Substitutions in a minibinder designed against a MoaD family protein

The target was a MoaD family protein from a Candidatus Bathyarchaeota archaeon.

Target sequence: MSVRVRVLLHANFRETVGKREIIEEINSNSTLRDILDKLAQKYGRDFKQIVDPGTGAISLEFLVSINGRIMRDANVKLNNDDVLILSIPVGGG

Starting binder sequence: SEESLERFLKEIFEVFYDIYYEAPNFDVEELRSIFRIFFEAYSLEEENFEKIWKKMLKKLLEAAKQ

Modelled complex:
Amino acid sequence: MSVRVRVLLHANFRETVGKREIIEEINSNSTLRDILDKLAQKYGRDFKQIVDPGTGAISLEFLVSINGRIMRDANVKLNNDDVLILSIPVGGG
Amino acid sequence: SEESLERFLKEIFEVFYDIYYEAPNFDVEELRSIFRIFFEAYSLEEENFEKIWKKMLKKLLEAAKQ
Repeated sequence: MSVRVRVLLHANFRETVGKREIIEEINSNSTLRDILDKLAQKYGRDFKQIVDPGTGAISLEFLVSINGRIMRDANVKLNNDDVLILSIPVGGG
Repeated sequence: SEESLERFLKEIFEVFYDIYYEAPNFDVEELRSIFRIFFEAYSLEEENFEKIWKKMLKKLLEAAKQ
């Protein structure tokens, strides 16, 4: 069984992917870490830097939100129709 | 600077708009935490935090009714 996750992309993530939104279908037992790893594999290393591979902690430089809730740990299960928002809040440029 | 404030407002409003439309049961305190993160990243003056936050939240709620 799979779940469908909508990924809303801001800042450099939008520029790298070339789209404002993408839809990812993943296994129903997949975590936020799993979808971020999938995105890193598809679109490049910018996505790989979000999560500490040893702890699963989300780097404080990034904004990662599921359904409006800020996530600090990528080892959380995803549900069907979850909305993932990715941005990097940096000033300047 | 005025340019930093304008970029901040544009960036944060776009993020908040997505949250509001896609997560209608959002927690205002969570939005405020996101606002703080962006506010600090743009090195804006702390004395202006509450004023800008309240204006942004009001503007977001008004725009979302459209």

All structures and effects on binding described here were computed, and none has been tested by experiment.

The first candidate carried D18E in the binder's first helix, where Asp18 packed against target Leu8, hydrogen-bonded to His10 and formed a salt bridge with Arg20. It ranked worse than the starting design, which remained the baseline. The variant could not be placed on the target with confidence. Glutamate keeps the charge but adds a methylene, so the site may depend on the shorter reach of aspartate.

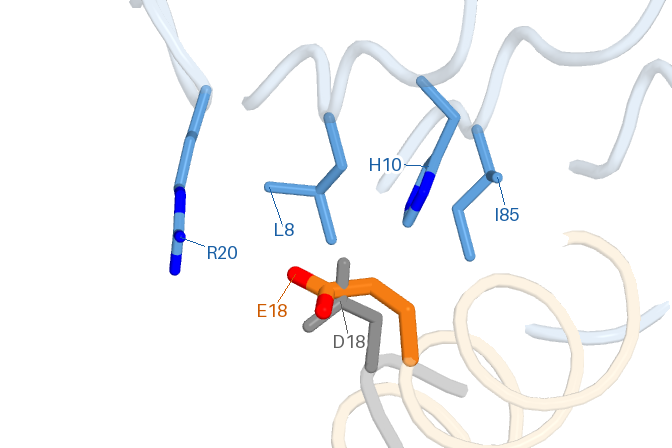
Binder substitution D18E near target Leu8, His10, Arg20 and Ile85, with the old side chain in gray, the new one in orange and target residues in blue. Each close-up shows one of several predicted models, with close polar atoms joined by dashes; a bond that most other predictions lack is treated as absent in the text.

F16L replaced a first-helix phenylalanine that had no consistent contact with the target. This substitution was predicted to boost binding and entered the baseline. Leu16 also stayed clear of the target, although binder Pro24 now packed against target Asn67. Any benefit was probably indirect, perhaps through a change in how the binder's helices settled together.

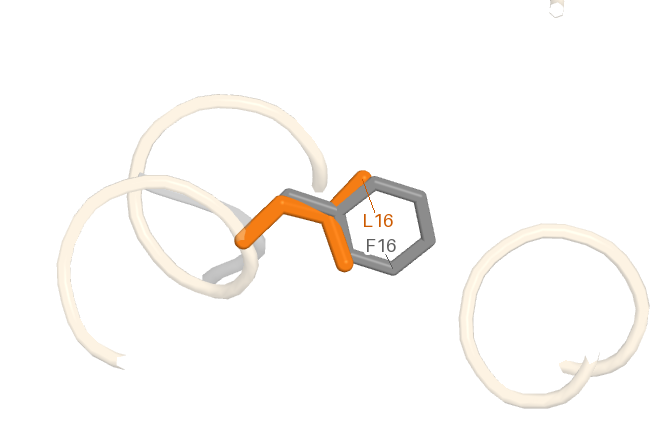
Binder substitution F16L, with no target residue near enough to be drawn.

In the same helix, I19V shortened a side chain that rested against target Gly68 and Ile85. The candidate ranked better and became the baseline. Val19 kept the contact with Ile85. Valine retains isoleucine's branched, nonpolar character with one carbon fewer, which may have allowed an easier fit against this surface.

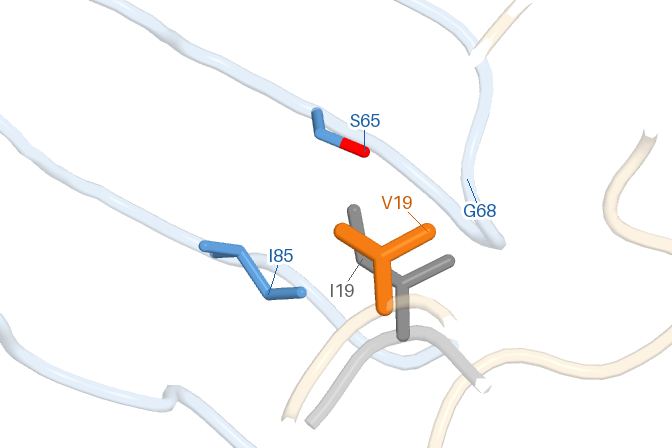
Binder substitution I19V beside target Ser65, Gly68 and Ile85.

The next candidate combined E14S, E22D and Y42Q. In the first helix, Glu14 formed a salt bridge with target Arg14, while Glu22 paired with Arg6 and packed on Leu8. In the second, Tyr42 lay against target Val90, Gly91 and Gly92 and hydrogen-bonded to the Val90 backbone.

Together the substitutions were predicted to diminish binding, and they were dropped. Ser14 lost the salt bridge and only grazed His10, whereas Asp22 kept both partners. Gln42 hydrogen-bonded to the backbone of Val90 and Gly92 but packed only on Gly91. The loss of charge or of aromatic surface could have mattered, but no single substitution could be blamed.

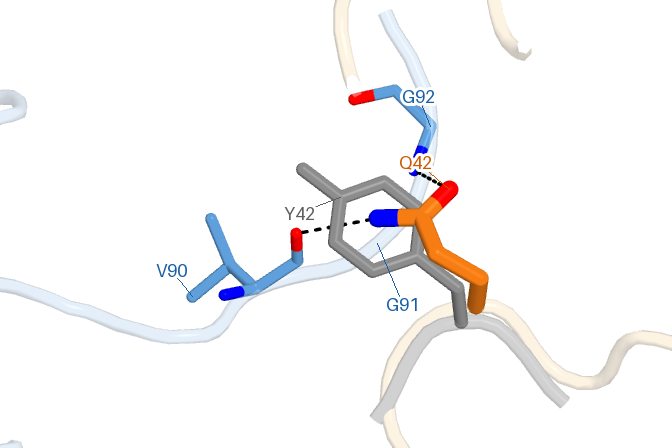
Binder substitution Y42Q beside target Val90, Gly91 and Gly92.

S4L, E14D and F38Y were then introduced together. Binder Ser4 hydrogen-bonded to the backbone of target Gly93, Glu14 paired with Arg14, and Phe38 in the second helix packed against Leu63 and Pro89. The ranking was essentially unchanged, so the baseline was kept. Leu4 traded its hydrogen bond for packing on Gly92, and Asp14 reached His10 and Arg20 as well as Arg14. Tyr38 preserved the ring's packing and added a hydrogen bond to Ser87. These polar contacts brought no net gain, possibly because they only repaid the cost of displacing water.

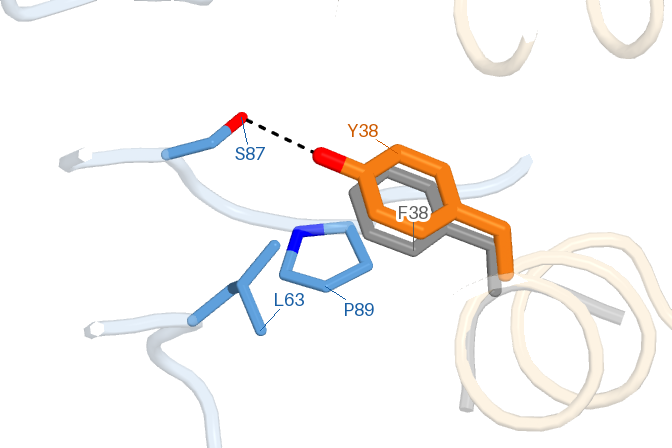
Binder substitution F38Y beside target Leu63, Ser87 and Pro89.

A23V enlarged a residue in the loop between the binder's helices, where Ala23 touched target Asn67. It was predicted to be helpful and was carried forward. Val23 contacted both Asn67 and Val83, suggesting that a small branched side chain filled space that alanine had left open. Elsewhere, binder Ile37 gained packing on target Ile70, while Pro24 left Asn67 and Glu30 lost its hydrogen bond to the Ile70 backbone.

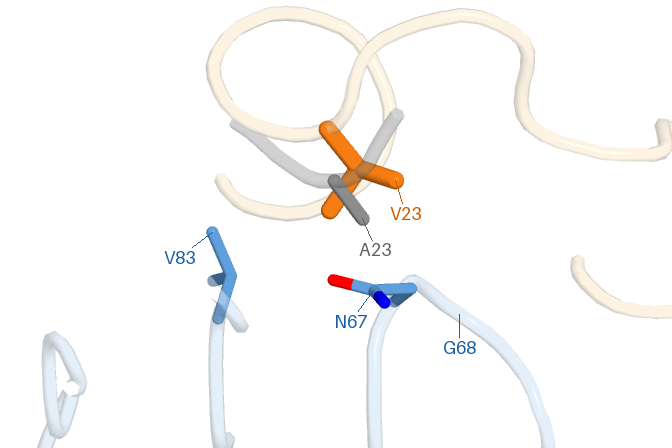
Binder substitution A23V beside target Asn67, Gly68 and Val83.

At the neighboring binder position, E22H replaced the glutamate that formed a salt bridge with target Arg6 and packed on Leu8. The candidate ranked better, and His22 joined the baseline. Its side chain lay against Arg6, Leu8 and Val83. A flat, largely neutral ring probably suited these nonpolar strand residues and the arginine side chain well enough to outweigh the lost ion pair.

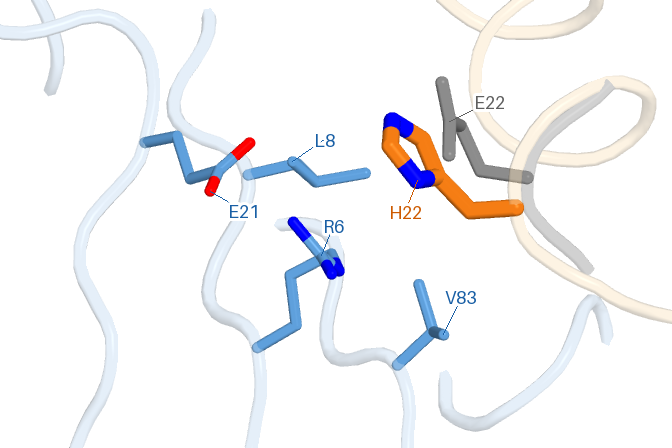
Binder substitution E22H beside target Arg6, Leu8, Glu21 and Val83.

E14D was next examined alone, shortening the binder glutamate that paired with target Arg14. It was predicted to be harmless, without a clear benefit, and was not retained. Asp14 formed salt bridges with Arg14 and Arg20, and both packed against and hydrogen-bonded to His10. Such interactions may contribute little when water competes for the same groups.

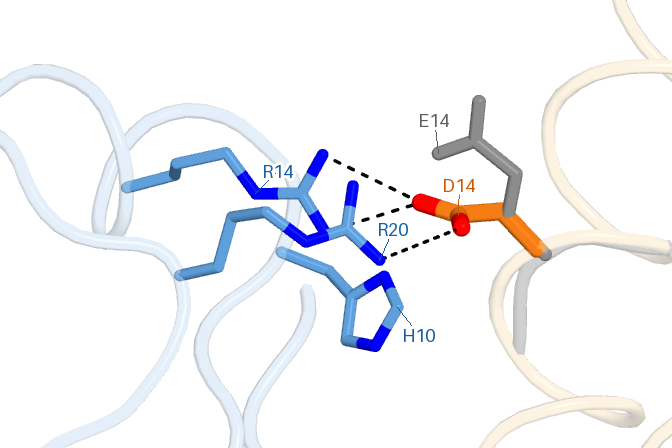
Binder substitution E14D beside target His10, Arg14 and Arg20.

E11A removed a first-helix carboxylate that only brushed target Ala11 and Ser87. This candidate ranked level with the baseline, which stayed in place. The new alanine made no lasting contact, and binder Val19 lost its packing on target Ile85. The glutamate had apparently contributed little to the interface.

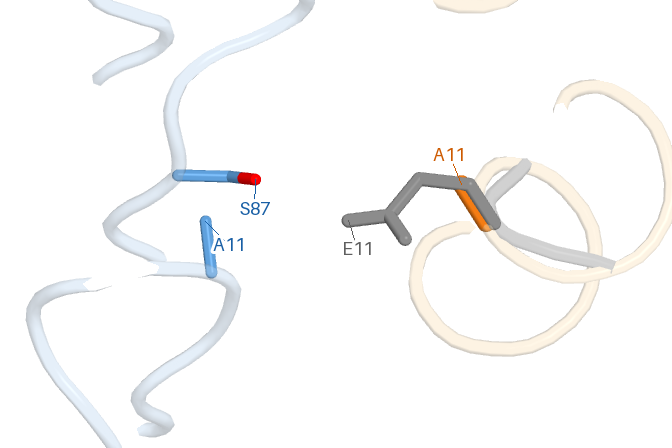
Binder substitution E11A near target Ala11 and Ser87.

In the second helix, I37V trimmed an isoleucine that packed against target Ile70 and Pro89. Predicted binding hardly moved, and Ile37 was kept. Val37 still touched Pro89 but no longer reached Ile70, suggesting that this position could spare some nonpolar contact.

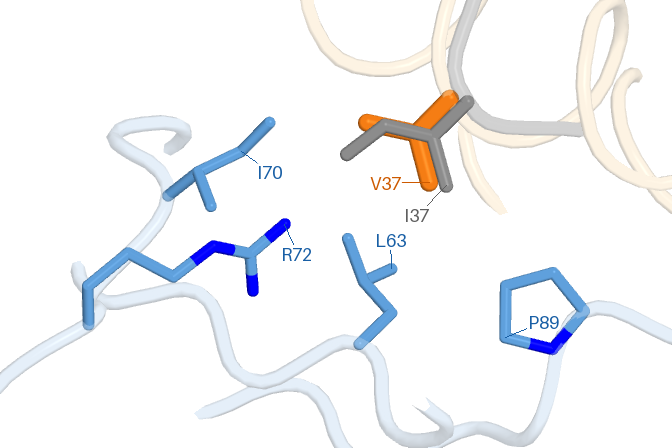
Binder substitution I37V near target Leu63, Ile70, Arg72 and Pro89.

I37D placed an acidic residue at the same binder position, again replacing the isoleucine that lay against target Ile70 and Pro89. It ranked far worse and was discarded. Modeling gave no reliable bound arrangement, so the new contacts could not be described. A plausible cause was the cost of stripping water from a carboxylate beside nonpolar residues, which nearby target Arg72 did not appear to offset.

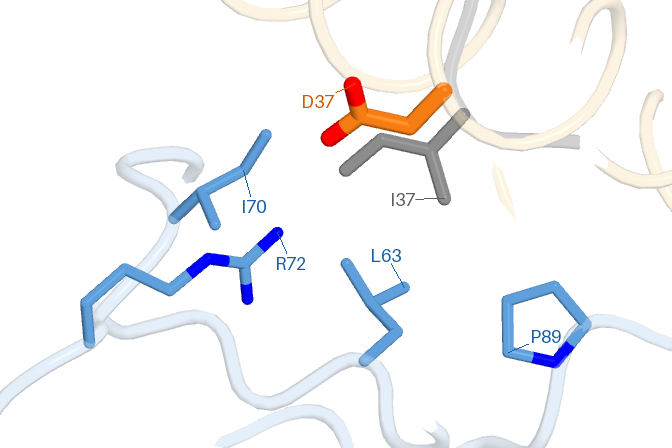
Binder substitution I37D, overlaid on the earlier design's pose, near target Leu63, Ile70, Arg72 and Pro89.

Another candidate combined E14D with Y20V and V28E. Binder Glu14 paired with target Arg14, while Tyr20 in the first helix and Val28 in the second had no persistent target contacts. The set was predicted to boost binding, and all three substitutions entered the baseline.

Asp14 again engaged His10, Arg14 and Arg20, while Val20 and Glu28 stayed off the interface. Because E14D alone had been neutral, the gain probably involved one or both of the other substitutions, perhaps through the binder's own packing or surface charge. The contacts did not account for it.

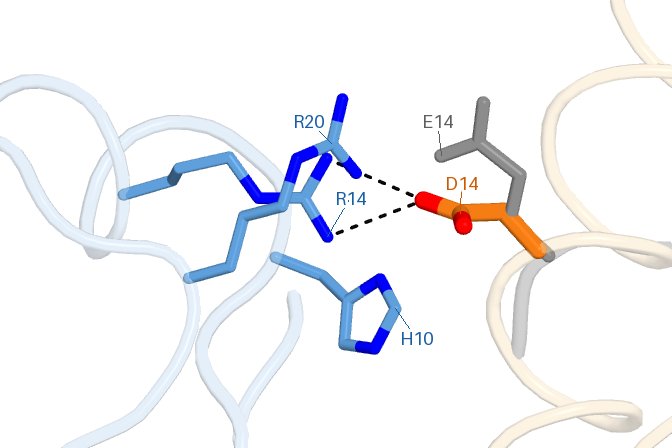
Binder substitution E14D, from the combined candidate, beside target His10, Arg14 and Arg20.

V23F put an aromatic ring in the binder's loop, where Val23 packed against target Asn67 and Val83. The substitution was predicted to be very harmful and was rejected. Phe23 touched the same residues, but binder Val19 lost Ile85, and His22 lost both its packing on Arg6 and a hydrogen bond it had been making to that residue. Binder Glu30 regained its hydrogen bond to the Ile70 backbone. The ring was probably too bulky for a space that suited valine, and may have levered the end of the first helix away from the target.

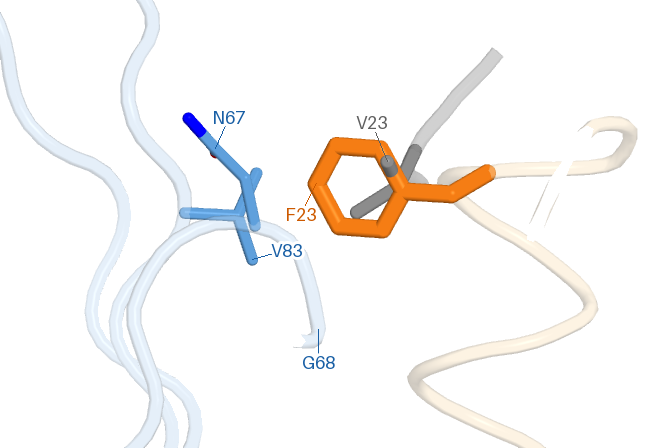
Binder substitution V23F beside target Asn67, Gly68 and Val83.

E11S, D14G and I37N were tested as a group. Binder Glu11 lightly touched target His10, Ala11 and Ser87, Asp14 engaged His10, Arg14 and Arg20, and Ile37 packed on Ile70 and Pro89. The candidate ranked about the same as the baseline and was not adopted.

Ser11 skimmed Ile88 and Pro89, Gly14 barely reached His10, and Asn37 kept only Ile70. Binder His22 also lost its hydrogen bond to Arg6, and Glu30 its packing on Gly68. Unless opposing effects canceled, the salt bridges at position 14 were dispensable. The tolerance of asparagine, which resembles aspartate in size, also pointed to charge as the likely problem with I37D.

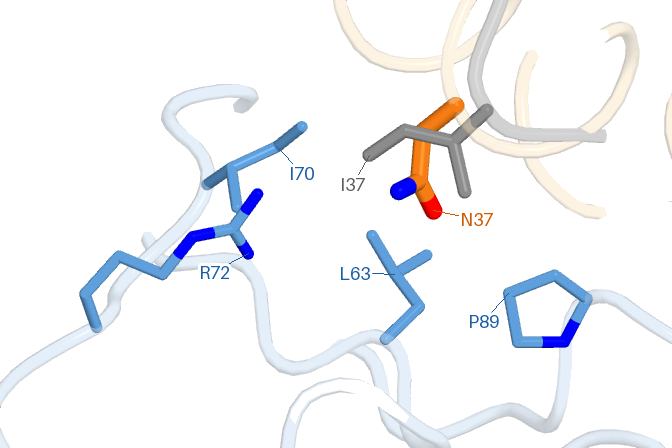
Binder substitution I37N near target Leu63, Ile70, Arg72 and Pro89.

F38A removed the second-helix ring that packed against target Leu63 and Pro89. Binding was predicted to diminish, and Phe38 was retained. Ala38 made only a glancing contact with Val90. Binder Phe8 gained packing on Val90, while Asp14 lost its interactions with His10 and Arg14. Removing the ring probably left a nonpolar patch uncovered and let the binder shift, consistent with the earlier tolerance of a candidate carrying tyrosine here.

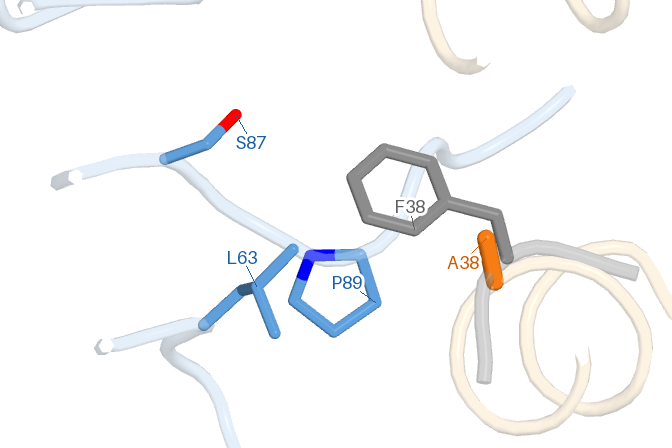
Binder substitution F38A beside target Leu63, Ser87 and Pro89.

E11L introduced a nonpolar side chain where binder Glu11 made faint contact with target His10, Ala11 and Ser87. It was predicted to be harmless but no more helpful than glutamate, so the baseline stood. Leu11 found no stable partner. The binder's His22 and Ala41 lost their hydrogen bonds to target Arg6 and Gly91, respectively, and Glu30 moved off Gly68. As with alanine and serine, the result suggested that position 11 had little to grip.

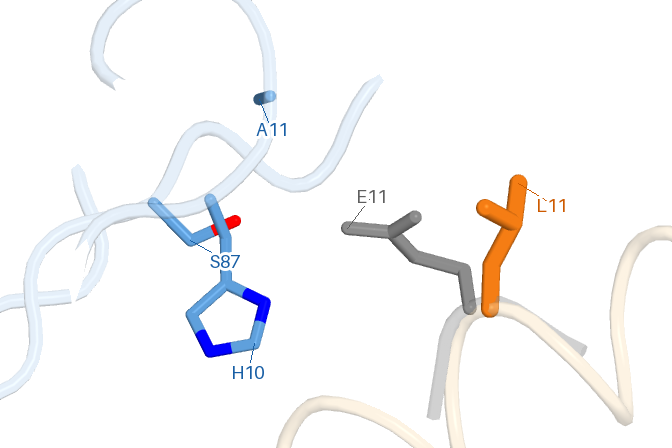
Binder substitution E11L near target His10, Ala11 and Ser87.

A41L enlarged a second-helix alanine that packed on target Pro89 and formed a backbone-to-backbone hydrogen bond with Gly91. The candidate ranked worse and was set aside. Leu41 packed on Pro89 and Val90, but the backbone bond disappeared, as did the contacts of binder Asp14 with His10 and Arg14. E11L had lost the same bond without penalty, so the likelier cause was bulk that disturbed the seating of the binder as a whole.

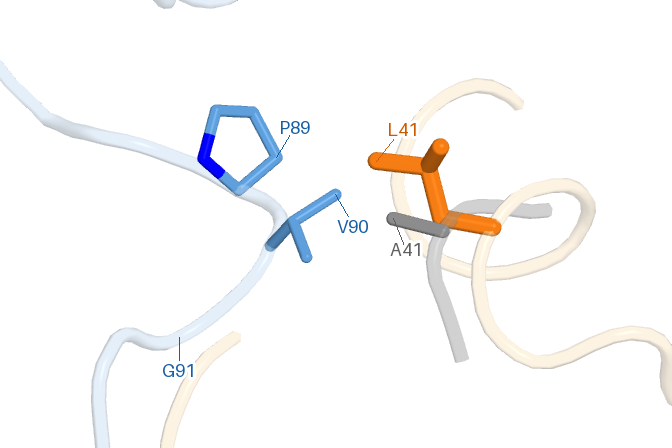
Binder substitution A41L beside target Pro89, Val90 and Gly91.

The best design overall carried E14D, F16L, I19V, Y20V, E22H, A23V and V28E. It ranked far better than the starting binder, and its interface was predicted with confidence.

Final binder sequence: SEESLERFLKEIFDVLYDVVYHVPNFDEEELRSIFRIFFEAYSLEEENFEKIWKKMLKKLLEAAKQ

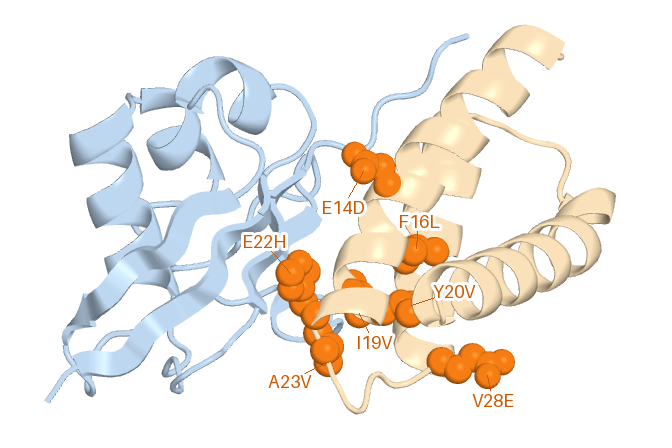
The final complex, with the target in pale blue, the binder in pale orange and side chains that differ from the start as orange spheres.

Against this target, the predictions favored closely sized side chains along the binder's first helix and loop. These were a short acid at position 18 beside target Leu8 and His10, valine at 19 against Gly68 and Ile85, histidine at 22 over Arg6, Leu8 and Val83, and valine at 23 against Asn67 and Val83. Binder positions 11 and 14 were permissive, and extra salt bridges alone brought no predicted gain.

On the second helix, the predictions favored an aromatic ring at position 38 over target Leu63 and Pro89, an uncharged residue at 37 near Ile70, and a small one at 41 against Pro89. Binder Val15, Glu30 and Ile34 also lined the final interface but were never varied, and Tyr42 was changed only in combination. The predictions argued against lengthening the acid at 18, adding a bulky residue at 23 or 41, placing a carboxylate at 37, or removing the ring at 38.